A glycine lies midway along a helix of the DUF116 domain-containing protein from Terrisporobacter. Having no side chain, it leaves a low spot among leucine, valine, isoleucine and methionine neighbours, and a 93-residue minibinder is modelled across this largely nonpolar surface.

Target sequence: MSTLEIEDIFENKAKIELGPYTQNVDKFLILAKEKYKYREDYITCTKKEVEYHLNMVGAEIMNKSYRDMFIKSKEKRLLLPSCMKAQNENYCKSIKTKEGYICANCTESCHINKYDKLGKDYNFKVYIIPHESNITIKRKFQYGDIGIIGVACVLNLISGGLKAKNLGFVPQCVFLDYCGCKSHWHESGIITDINKDKLLNTLGIESANIQGD

Starting binder sequence: SSSAEKQLDEIIKKAPKSQINAFFVLMLLKDYVENAGDGDEDVIKEIDKLLDELDDVENEDEIEDIQKKIIKLVVKYLGFGKSSNSAIGKALS

Co-folded model of the target and the binder:
Amino acid sequence: MSTLEIEDIFENKAKIELGPYTQNVDKFLILAKEKYKYREDYITCTKKEVEYHLNMVGAEIMNKSYRDMFIKSKEKRLLLPSCMKAQNENYCKSIKTKEGYICANCTESCHINKYDKLGKDYNFKVYIIPHESNITIKRKFQYGDIGIIGVACVLNLISGGLKAKNLGFVPQCVFLDYCGCKSHWHESGIITDINKDKLLNTLGIESANIQGD
Amino acid sequence: SSSAEKQLDEIIKKAPKSQINAFFVLMLLKDYVENAGDGDEDVIKEIDKLLDELDDVENEDEIEDIQKKIIKLVVKYLGFGKSSNSAIGKALS
């Protein structure tokens, strides 16, 4: 099968899955071609591939630097972006708090609902944070007390992690599967997720204990 | 944490994001080598050399060249490679 035939198969599949929902499918396909061969979660939003890899190595350095302190932290939080929601934000019944929005568990197919339930099983709190500027805390705490797993597209992950560190949290970073999420590209775009095994590994939880969907 | 973090905020306001992120990665690596790693002086000198090169860039092509050098240094020092489950290990294998 030629490279051109592979690209045609991918392009047709994307048009079938996305075409009814967006005028931006051709732009998405251009960006996807640059990264699509192996990992859609690294698809660029108009940036050179080297910049994505640079941010990826920066995130891994941050994870290594703060790993031990994160594991020892008494409270662990998972900060999730709005682009993981099943529906547009107008349908989400999440509850605003001082630390962020809390999932109301209204839709079983929502990725945020999945991770909120996982947090109840594995003792971490899930907050929905629409923007890194919303990372905050309204009470005093000691450095090292609160570990935060930040989730963002690769281009924003380092800045979000640094923000959390500056506020006194112990950061860890987990990438979104890809940048071309519904919130940034299309009102009806593809909903993005994270690698669950990477999340569990970051939490210090053996992924072998977790089965399928 | 206050003074260095304040300086980073000012840099973010002034420089292109690609240059800012390269600076962040080098500083993260340097902090790692000095505080969590083995304190390898040759690696620290290479980081400082790359920081100097980054400060002197005049265009996007020069930034890209430095970004590639940073990635190679990080991969070499941290041992990212085949079979790694990290996103970097997968991209390099």
């Amino acid at each position: 099968m030629s490279t051109l035939e592979i690209e045609d198969i991918f392009e047709n599949k994307a048009k079938i899955e996305l075409g009814p929902y967006t005028q931006n499918v051709d732009k998405f396909l251009i960006l996807a071609k640059e990264k699509y061969k192996y990992r859609e979660d690294y698809i660029t939003c108009t940036k050179k591939e080297v910049e994505y890899h640079l941010n990826m190595v920066g995130a891994e350095i941050m994870n290594k630097s703060y790993r031990d302190m994160f594991i020892k932290s008494k409270e662990k939080r998972l900060l999730l972006p709005s682009c993981m929601k099943a529906q547009n934000e107008n349908y989400c019944k999440s509850i605003k708090t001082k630390e962020g929005y809390i999932c109301a568990n209204c839709t079983e197919s929502c990725h945020i609902n999945k991770y909120d339930k996982l947090g109840k099983d594995y003792n971490f709190k899930v907050y929905i944070i629409p923007h890194e500027s919303n990372i905050t805390i309204k009470r005093k705490f000691q450095y090292g007390d609160i570990g935060i797993i930040g989730v963002a597209c690769v281009l924003n992950l380092i800045s979000g992690g640094l923000k959390a560190k500056n506020l006194g949290f112990v950061p860890q970073c987990v990438f979104l599967d890809y940048c071309g999420c519904k919130s940034h590209w299309h009102e009806s775009g593809i909903i993005t997720d994270i690698n669950k095994d990477k999340l569990l590994n970051t939490l210090g939880i053996e992924s072998a204990n977790i089965q399928g969907d | 944490s206050s003074s260095a973090e304040k300086q980073l905020d000012e840099i973010i306001k002034k420089a292109p994001k690609s240059q800012i992120n390269a600076f962040f990665v080098l500083m993260l690596l340097k902090d790692y080598v000095e505080n969590a790693g083995d304190g390898d002086e040759d690696v620290i000198k290479e980081i400082d050399k790359l920081l100097d090169e980054l400060d002197d860039v005049e265009n996007e092509d020069e930034i890209e060249d430095i970004q590639k050098k940073i990635i190679k240094l990080v991969v070499k020092y941290l041992g990212f490679g085949k079979s790694s489950n990290s996103a970097i290990g997968k991209a390099l294998s």

The glycine is the target's Gly58. At the start, the binder's helix 2 covers it and reaches out to target Ile158 and Leu162, while helix 4 runs along target Val50, Leu54 and Val57. Every mutation is made in the binder and judged against the template, the best design so far. All structures and effects described here come from computation, and none from experiment.

## Trial 1: position 24

For the p.Phe24Met variant, the predicted strength of binding grows. Phe24, on helix 2, rests against target Ile158 and Leu162, and methionine keeps the same partners while the binder shifts on the target. A flexible chain may fit these branched side chains more comfortably than a rigid ring, though the contacts alone do not show why. Met24 joins the template.

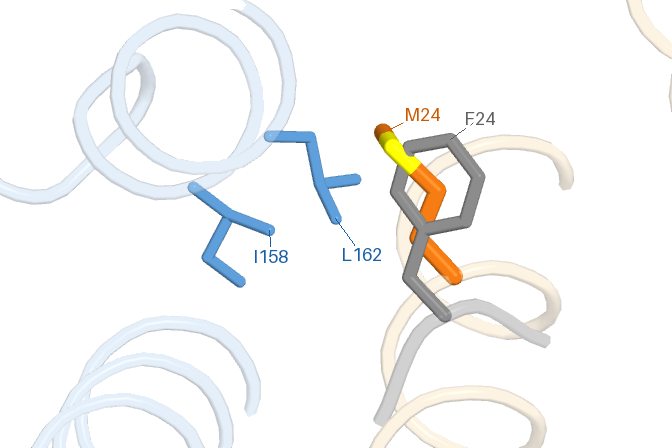
The p.Phe24Met mutation beside target Ile158 and Leu162, with the old side chain gray, the new one orange and the target's residues blue. These views use one predicted model apiece and draw its polar contacts as dashes; some don't hold up in repeat predictions, and the text doesn't count them.

## Trial 2: positions 67 and 87

The computed binding call for p.Gln67Ala with p.Ala87Ser is essentially no change. Gln67, on helix 4, lies against target Val50 and Leu54, which the short alanine only grazes in a shifted pose. Position 87, on helix 5, makes no lasting contact in either form. The glutamine's packing therefore seems to contribute little, and the template stays as it is.

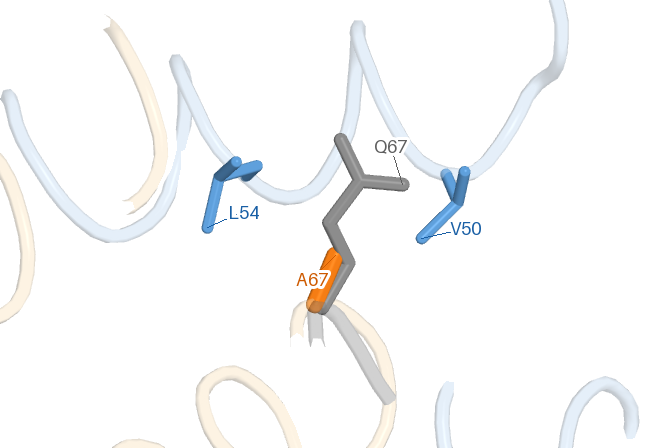
The p.Gln67Ala mutation near target Val50 and Leu54, with the old binder overlaid on the new pose.

## Trial 3: position 67

The p.Gln67Met form of the binder is predicted to grip the target about as tightly as the template. Methionine retains target Val50 and Leu54 and also reaches Glu51. The binder moves, and its Asn21 gains a hydrogen bond to the backbone of target Leu155. A nonpolar chain looks well suited to this patch, but the added contacts bring no clear benefit, and the mutation is not adopted here.

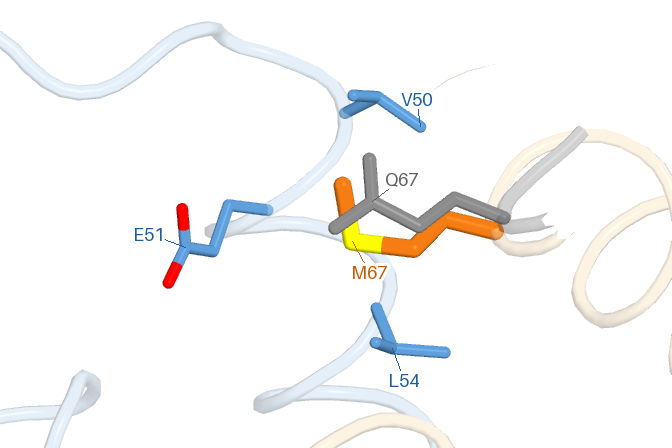
The p.Gln67Met mutation with target Val50, Glu51 and Leu54, the old binder overlaid on the new pose.

## Trial 4: positions 32 and 67

In the variant combining p.Tyr32Gln and p.Gln67Trp, the binder's modelled hold on the target is far weaker. Tyr32, on helix 2, had covered target Ile61, Lys64 and Ser65, and Gln67 had met Val50 and Leu54. The variant cannot be placed reliably, so its contacts are unknown. Glutamine may give up useful aromatic surface, or tryptophan may be too bulky where alanine and methionine fit. The trial cannot separate these causes, and both mutations are dropped.

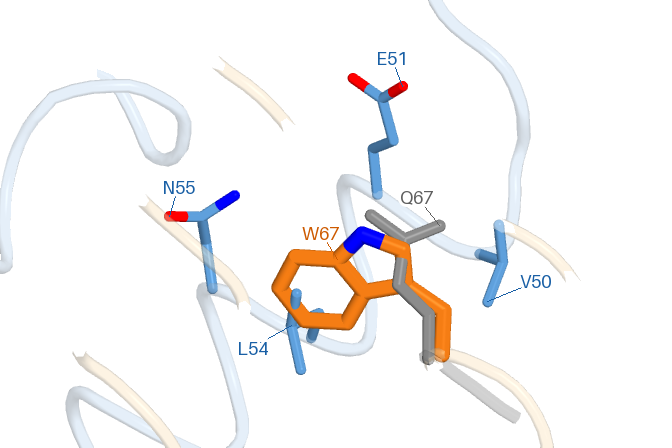
The p.Gln67Trp mutation near target Val50, Glu51, Leu54 and Asn55, with the variant overlaid on the earlier pose.

## Trial 5: positions 28 and 29

For the variant with p.Leu28Lys and p.Leu29Val, the predicted strength of binding shrinks sharply. Both leucines belong to helix 2, with Leu28 against target Met62 and Leu162, and Leu29 against Ile61. Again no trustworthy arrangement of the complex emerges. Lysine would bring a charge into a nonpolar patch, close to the target's own Lys165, while valine has less reach than leucine and is less favourable in a helix. Either could be responsible, and the template keeps both leucines.

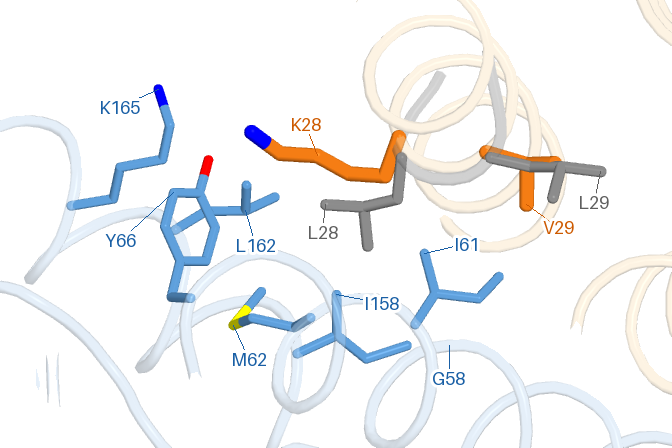
The p.Leu28Lys and p.Leu29Val mutations near target Gly58, Ile61, Met62, Leu162 and Lys165, with the variant overlaid on the earlier pose.

## Trial 6: positions 36 and 78

The computed binding call for p.Ala36Val with p.Leu78Met is a gain. Ala36, on helix 2, has no consistent partner, whereas the larger valine reaches target Ser65. On helix 4, Leu78 meets target Lys64, and the longer methionine adds Ile61. Together they plausibly extend the nonpolar cover over this end of the target helix. Neither can be credited alone, and both enter the template.

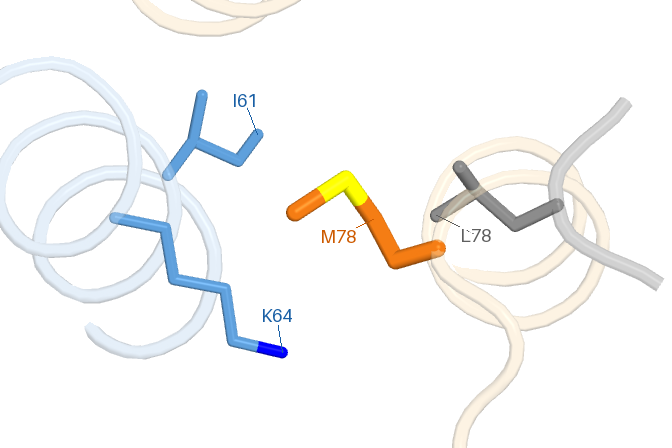
The p.Leu78Met mutation with target Ile61 and Lys64, the old binder overlaid on the new pose.

## Trial 7: positions 82 and 83

The form carrying p.Lys82Phe and p.Ser83Asp is expected to grip the target about as tightly as before. Both residues sit in the loop after helix 4, and neither engages the target steadily before or after mutation. Even large changes in charge and shape seem to matter little without a partner. The template is unchanged.

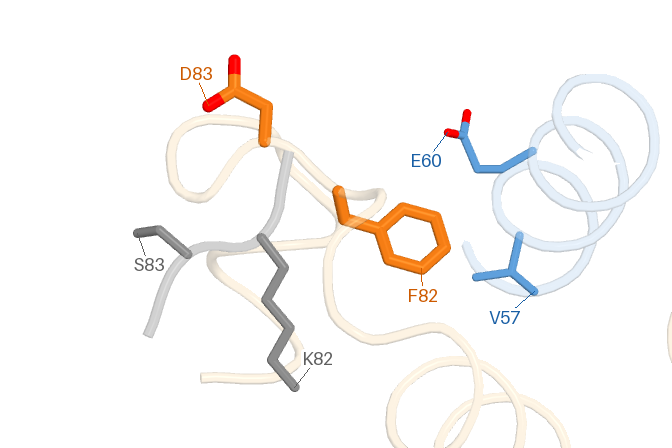
The p.Lys82Phe and p.Ser83Asp mutations near target Val57 and Glu60, with the old binder overlaid on the new pose.

## Trial 8: positions 17 and 28

In the variant with p.Lys17Arg and p.Leu28Glu, the binder's predicted hold on the target is weaker. Lys17, on helix 2, hydrogen-bonds to target Asn156, while arginine only brushes Ser159. Glu28 keeps target Met62 and forms a salt bridge with Lys165, but gives up the leucine's contacts with Gly58 and Leu162. Elsewhere, binder Val75 picks up target Phe10, and binder Glu64 leaves Val50.

The salt bridge may be poor compensation for placing a carboxylate on a nonpolar surface, although the arginine could share the cost. Neither mutation is kept.

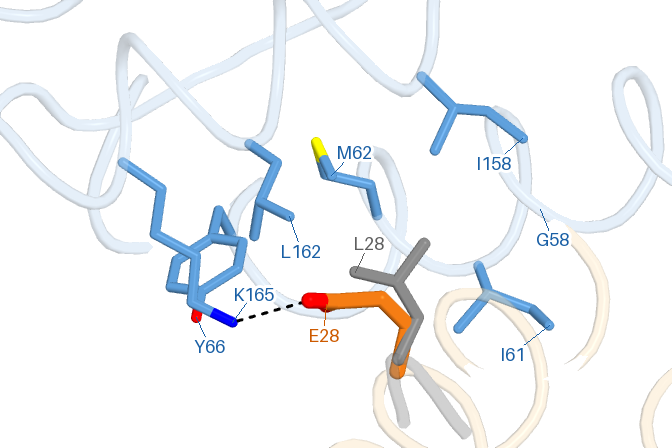
The p.Leu28Glu mutation among target Gly58, Ile61, Met62, Leu162 and Lys165.

## Trial 9: positions 17 and 88

For the variant with p.Lys17Thr and p.Ile88Asp, the predicted strength of binding persists. The pose shifts, and threonine loses the hydrogen bond to target Asn156, just skimming Lys47 and Glu51. On helix 5, Ile88 had touched target Lys13, while aspartate finds no regular partner. Both old contacts appear dispensable, which points toward p.Leu28Glu as the likelier cause of the loss in trial 8. The template stands.

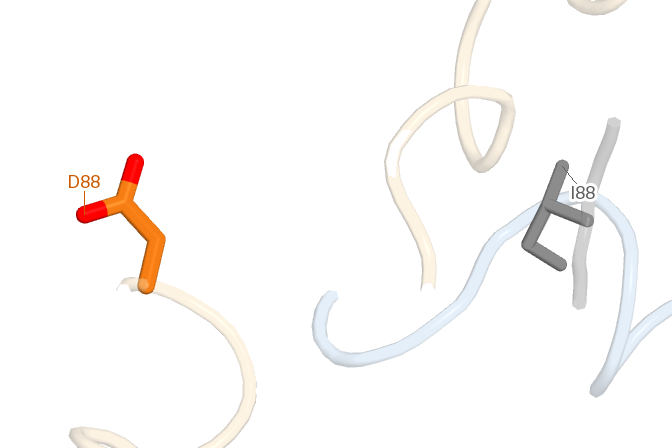
The p.Ile88Asp mutation, with the old binder overlaid on the new pose and no target residue close enough to draw.

## Trial 10: positions 80 and 92

The computed binding call for p.Phe80Arg with p.Leu92Met is no appreciable change. In this template the loop residue Phe80 makes only glancing contact with target Glu17, Leu18 and Lys64, and arginine makes none that lasts. Position 92, on helix 5, stays clear of the target in both forms. As the binder shifts, its Leu28 loses target Leu162 and its Asp31 loses a hydrogen bond to target Tyr66. The contacts do not explain why these losses are tolerated. Neither mutation is carried forward.

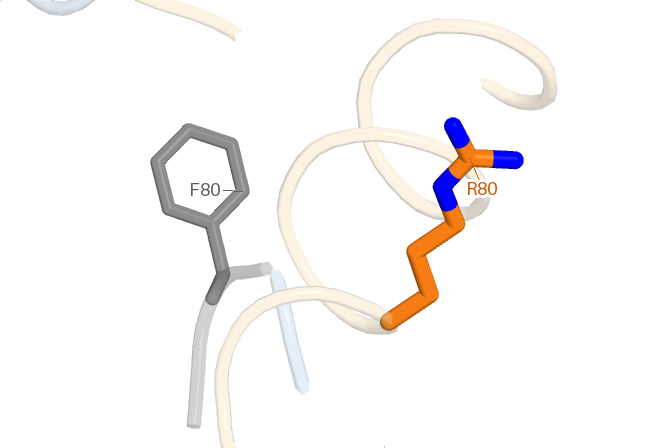
The p.Phe80Arg mutation, with the old binder overlaid on the new pose and no target residue close enough to draw.

## Trial 11: positions 64 and 80

The form with p.Glu64Asp and p.Phe80Tyr is predicted to grip the target less tightly. Binder Glu64, on helix 4, lies against target Lys48 and Val50 and makes a salt bridge with the lysine. Aspartate, one carbon shorter, still touches Lys48 but loses both the bridge and Val50. Tyr80 loses the phenylalanine's faint contacts, as arginine did with no evident penalty. The shortened acid is thus the more probable cause, suggesting that reach matters as well as charge. Both mutations are dropped.

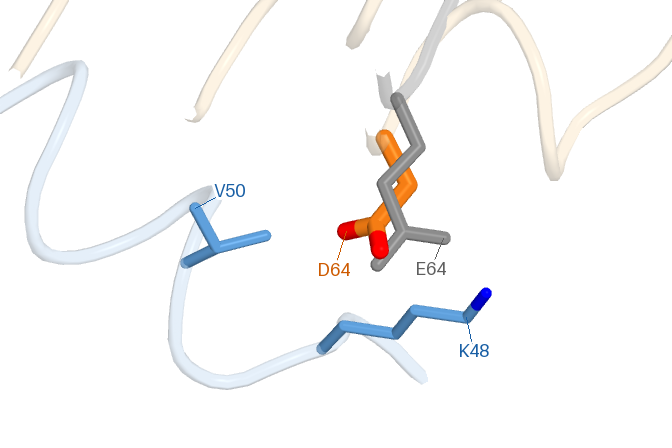
The p.Glu64Asp mutation beside target Lys48 and Val50.

## Trial 12: positions 68 and 71

In the variant with p.Lys68Met and p.Ile71Arg, the binder's modelled hold on the target is weaker. Both positions are on helix 4. Met68 settles onto target Val50, which lysine scarcely reached, but Arg71 keeps only Val50 and loses the isoleucine's contacts with His53 and Leu54. Binder Leu28 gains target Ile158, while binder Lys17, Glu64 and Val74 lose their respective links to Asn156, Val50 and Ile61.

A long, charged arginine probably fits this nonpolar stretch less well than compact isoleucine, though it is not tested alone. The template keeps Lys68 and Ile71.

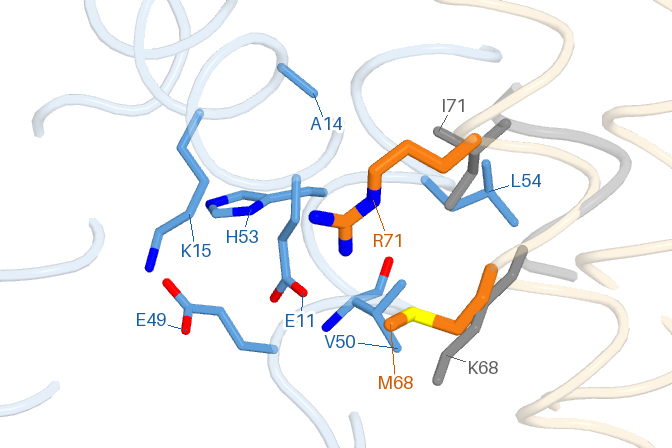
The p.Lys68Met and p.Ile71Arg mutations, with target residues including Val50, His53 and Leu54.

## Trial 13: positions 67 and 74

For the variant with p.Gln67Met and p.Val74Ala, the predicted strength of binding grows. As in trial 3, Met67 adds target Glu51 to Val50 and Leu54. Further along helix 4, Val74 had pressed against target Val57 and Ile61, which alanine touches only lightly.

Met67 alone was neutral on an earlier template, so the gain may depend on Ala74, on the pairing, or on the mutations adopted since. A smaller, helix-favouring residue might let helix 4 seat better, but the contacts do not establish this. Both mutations join the template.

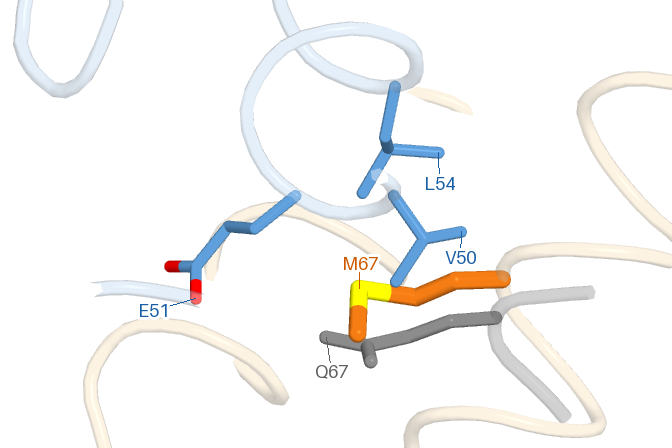
The p.Gln67Met mutation against target Val50, Glu51 and Leu54.

## Trial 14: positions 7 and 80

The computed binding call for p.Gln7Arg with p.Phe80Lys is about even. Position 7, on helix 1, has no stable contact either way. Phe80 now lies against target Val57, Glu60 and Lys64, and lysine gives these up as the pose shifts. Even when the ring is engaged, it appears to add little. The template is retained.

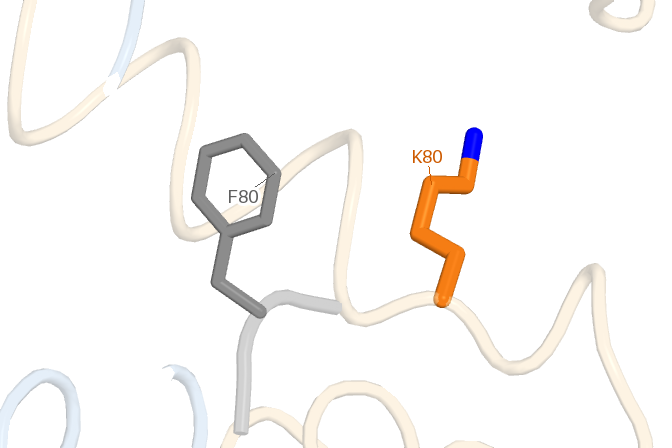
The p.Phe80Lys mutation, with the old binder overlaid on the new pose and no target residue close enough to draw.

## Trial 15: position 56

The p.Asp56Glu form is expected to grip the target about as tightly as the template. Neither acid at this helix 3 position makes a sustained contact. Length appears to matter at binder position 64, where there is a lysine to reach, but here the extra carbon finds no partner. Asp56 stays.

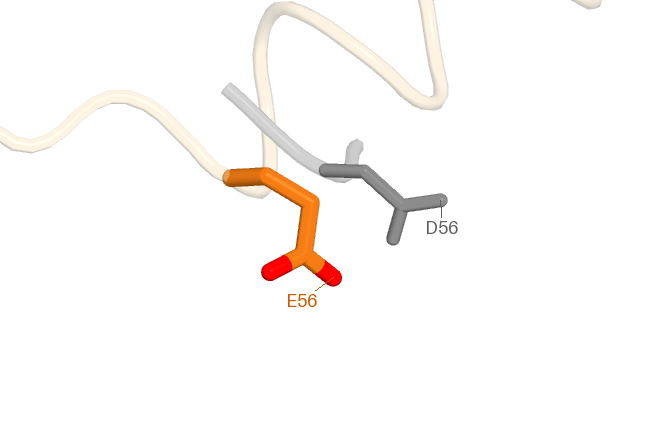
The p.Asp56Glu mutation, with no target residue close enough to draw.

## Trial 16: position 86

In the p.Ser86Asp variant, the binder's predicted hold on the target is essentially unchanged. Ser86, in the loop before helix 5, grazes target Glu60. Aspartate loses that contact, perhaps through repulsion between like charges, and binder Phe80 lifts off target Val57. The loop again seems forgiving, and the mutation is not adopted.

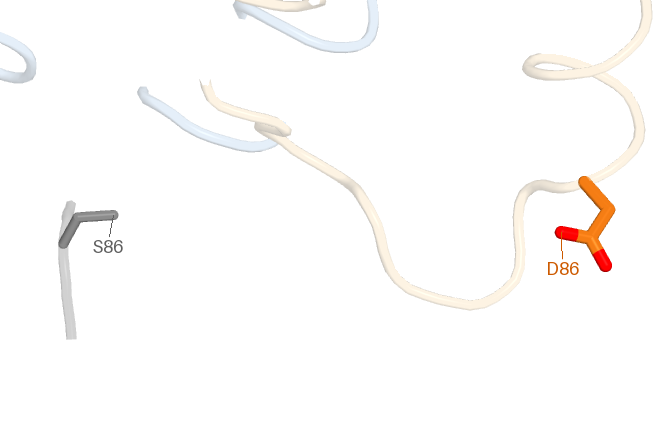
The p.Ser86Asp mutation, with the old binder overlaid on the new pose and no target residue close enough to draw.

## What the target wants

The best design is that of trial 13, carrying p.Phe24Met, p.Ala36Val, p.Gln67Met, p.Val74Ala and p.Leu78Met. It is predicted to bind far better than the starting design, with a confidently modelled interface.

Final binder sequence: SSSAEKQLDEIIKKAPKSQINAFMVLMLLKDYVENVGDGDEDVIKEIDKLLDELDDVENEDEIEDIMKKIIKLAVKYMGFGKSSNSAIGKALS

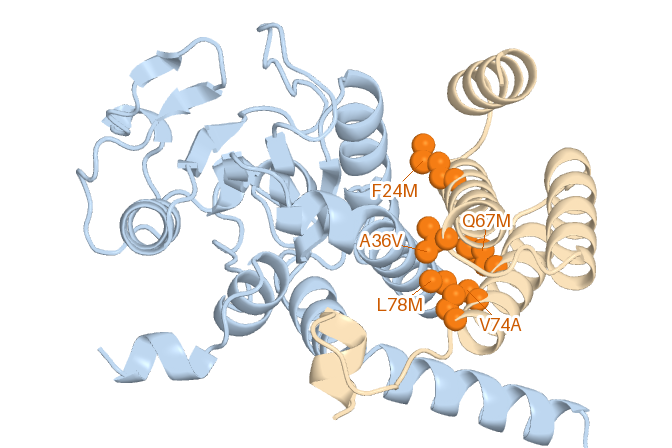
The whole final complex, with the target pale blue, the binder pale orange and the side chains that differ from the start as orange spheres.

The predictions favour continuous nonpolar cover from two binder helices. On helix 2, they prefer methionine to phenylalanine at position 24, against target Ile158, Ser159 and Leu162, and this is the only gain traced to a single mutation. Val25 and Leu28 cover target Gly58, while Leu29 and Tyr32 meet Ile61. On helix 4, Met67, Ile70 and Ile71 gather around target Leu54, and a small alanine at 74 does well alongside Met67. Val36 and Met78 are favoured as a pair, extending the cover over target Ile61, Lys64 and Ser65.

Among polar contacts, the predictions support a full-length glutamate at binder position 64 for target Lys48. Binder Asn21 hydrogen-bonds to target Asn55 in both the starting and final designs, but its contribution is untested.

Variants with a charge at binder position 28 or 71, aspartate at 64, or Gln32 together with Trp67 all have weaker predicted binding. These changes are best avoided, with the caveat that each comes from a double mutant. The changes tried in helices 1, 3 and 5 and the loop after helix 4 bring no predicted gain, so the models favour further work on how helices 2 and 4 fit the surface around target Gly58.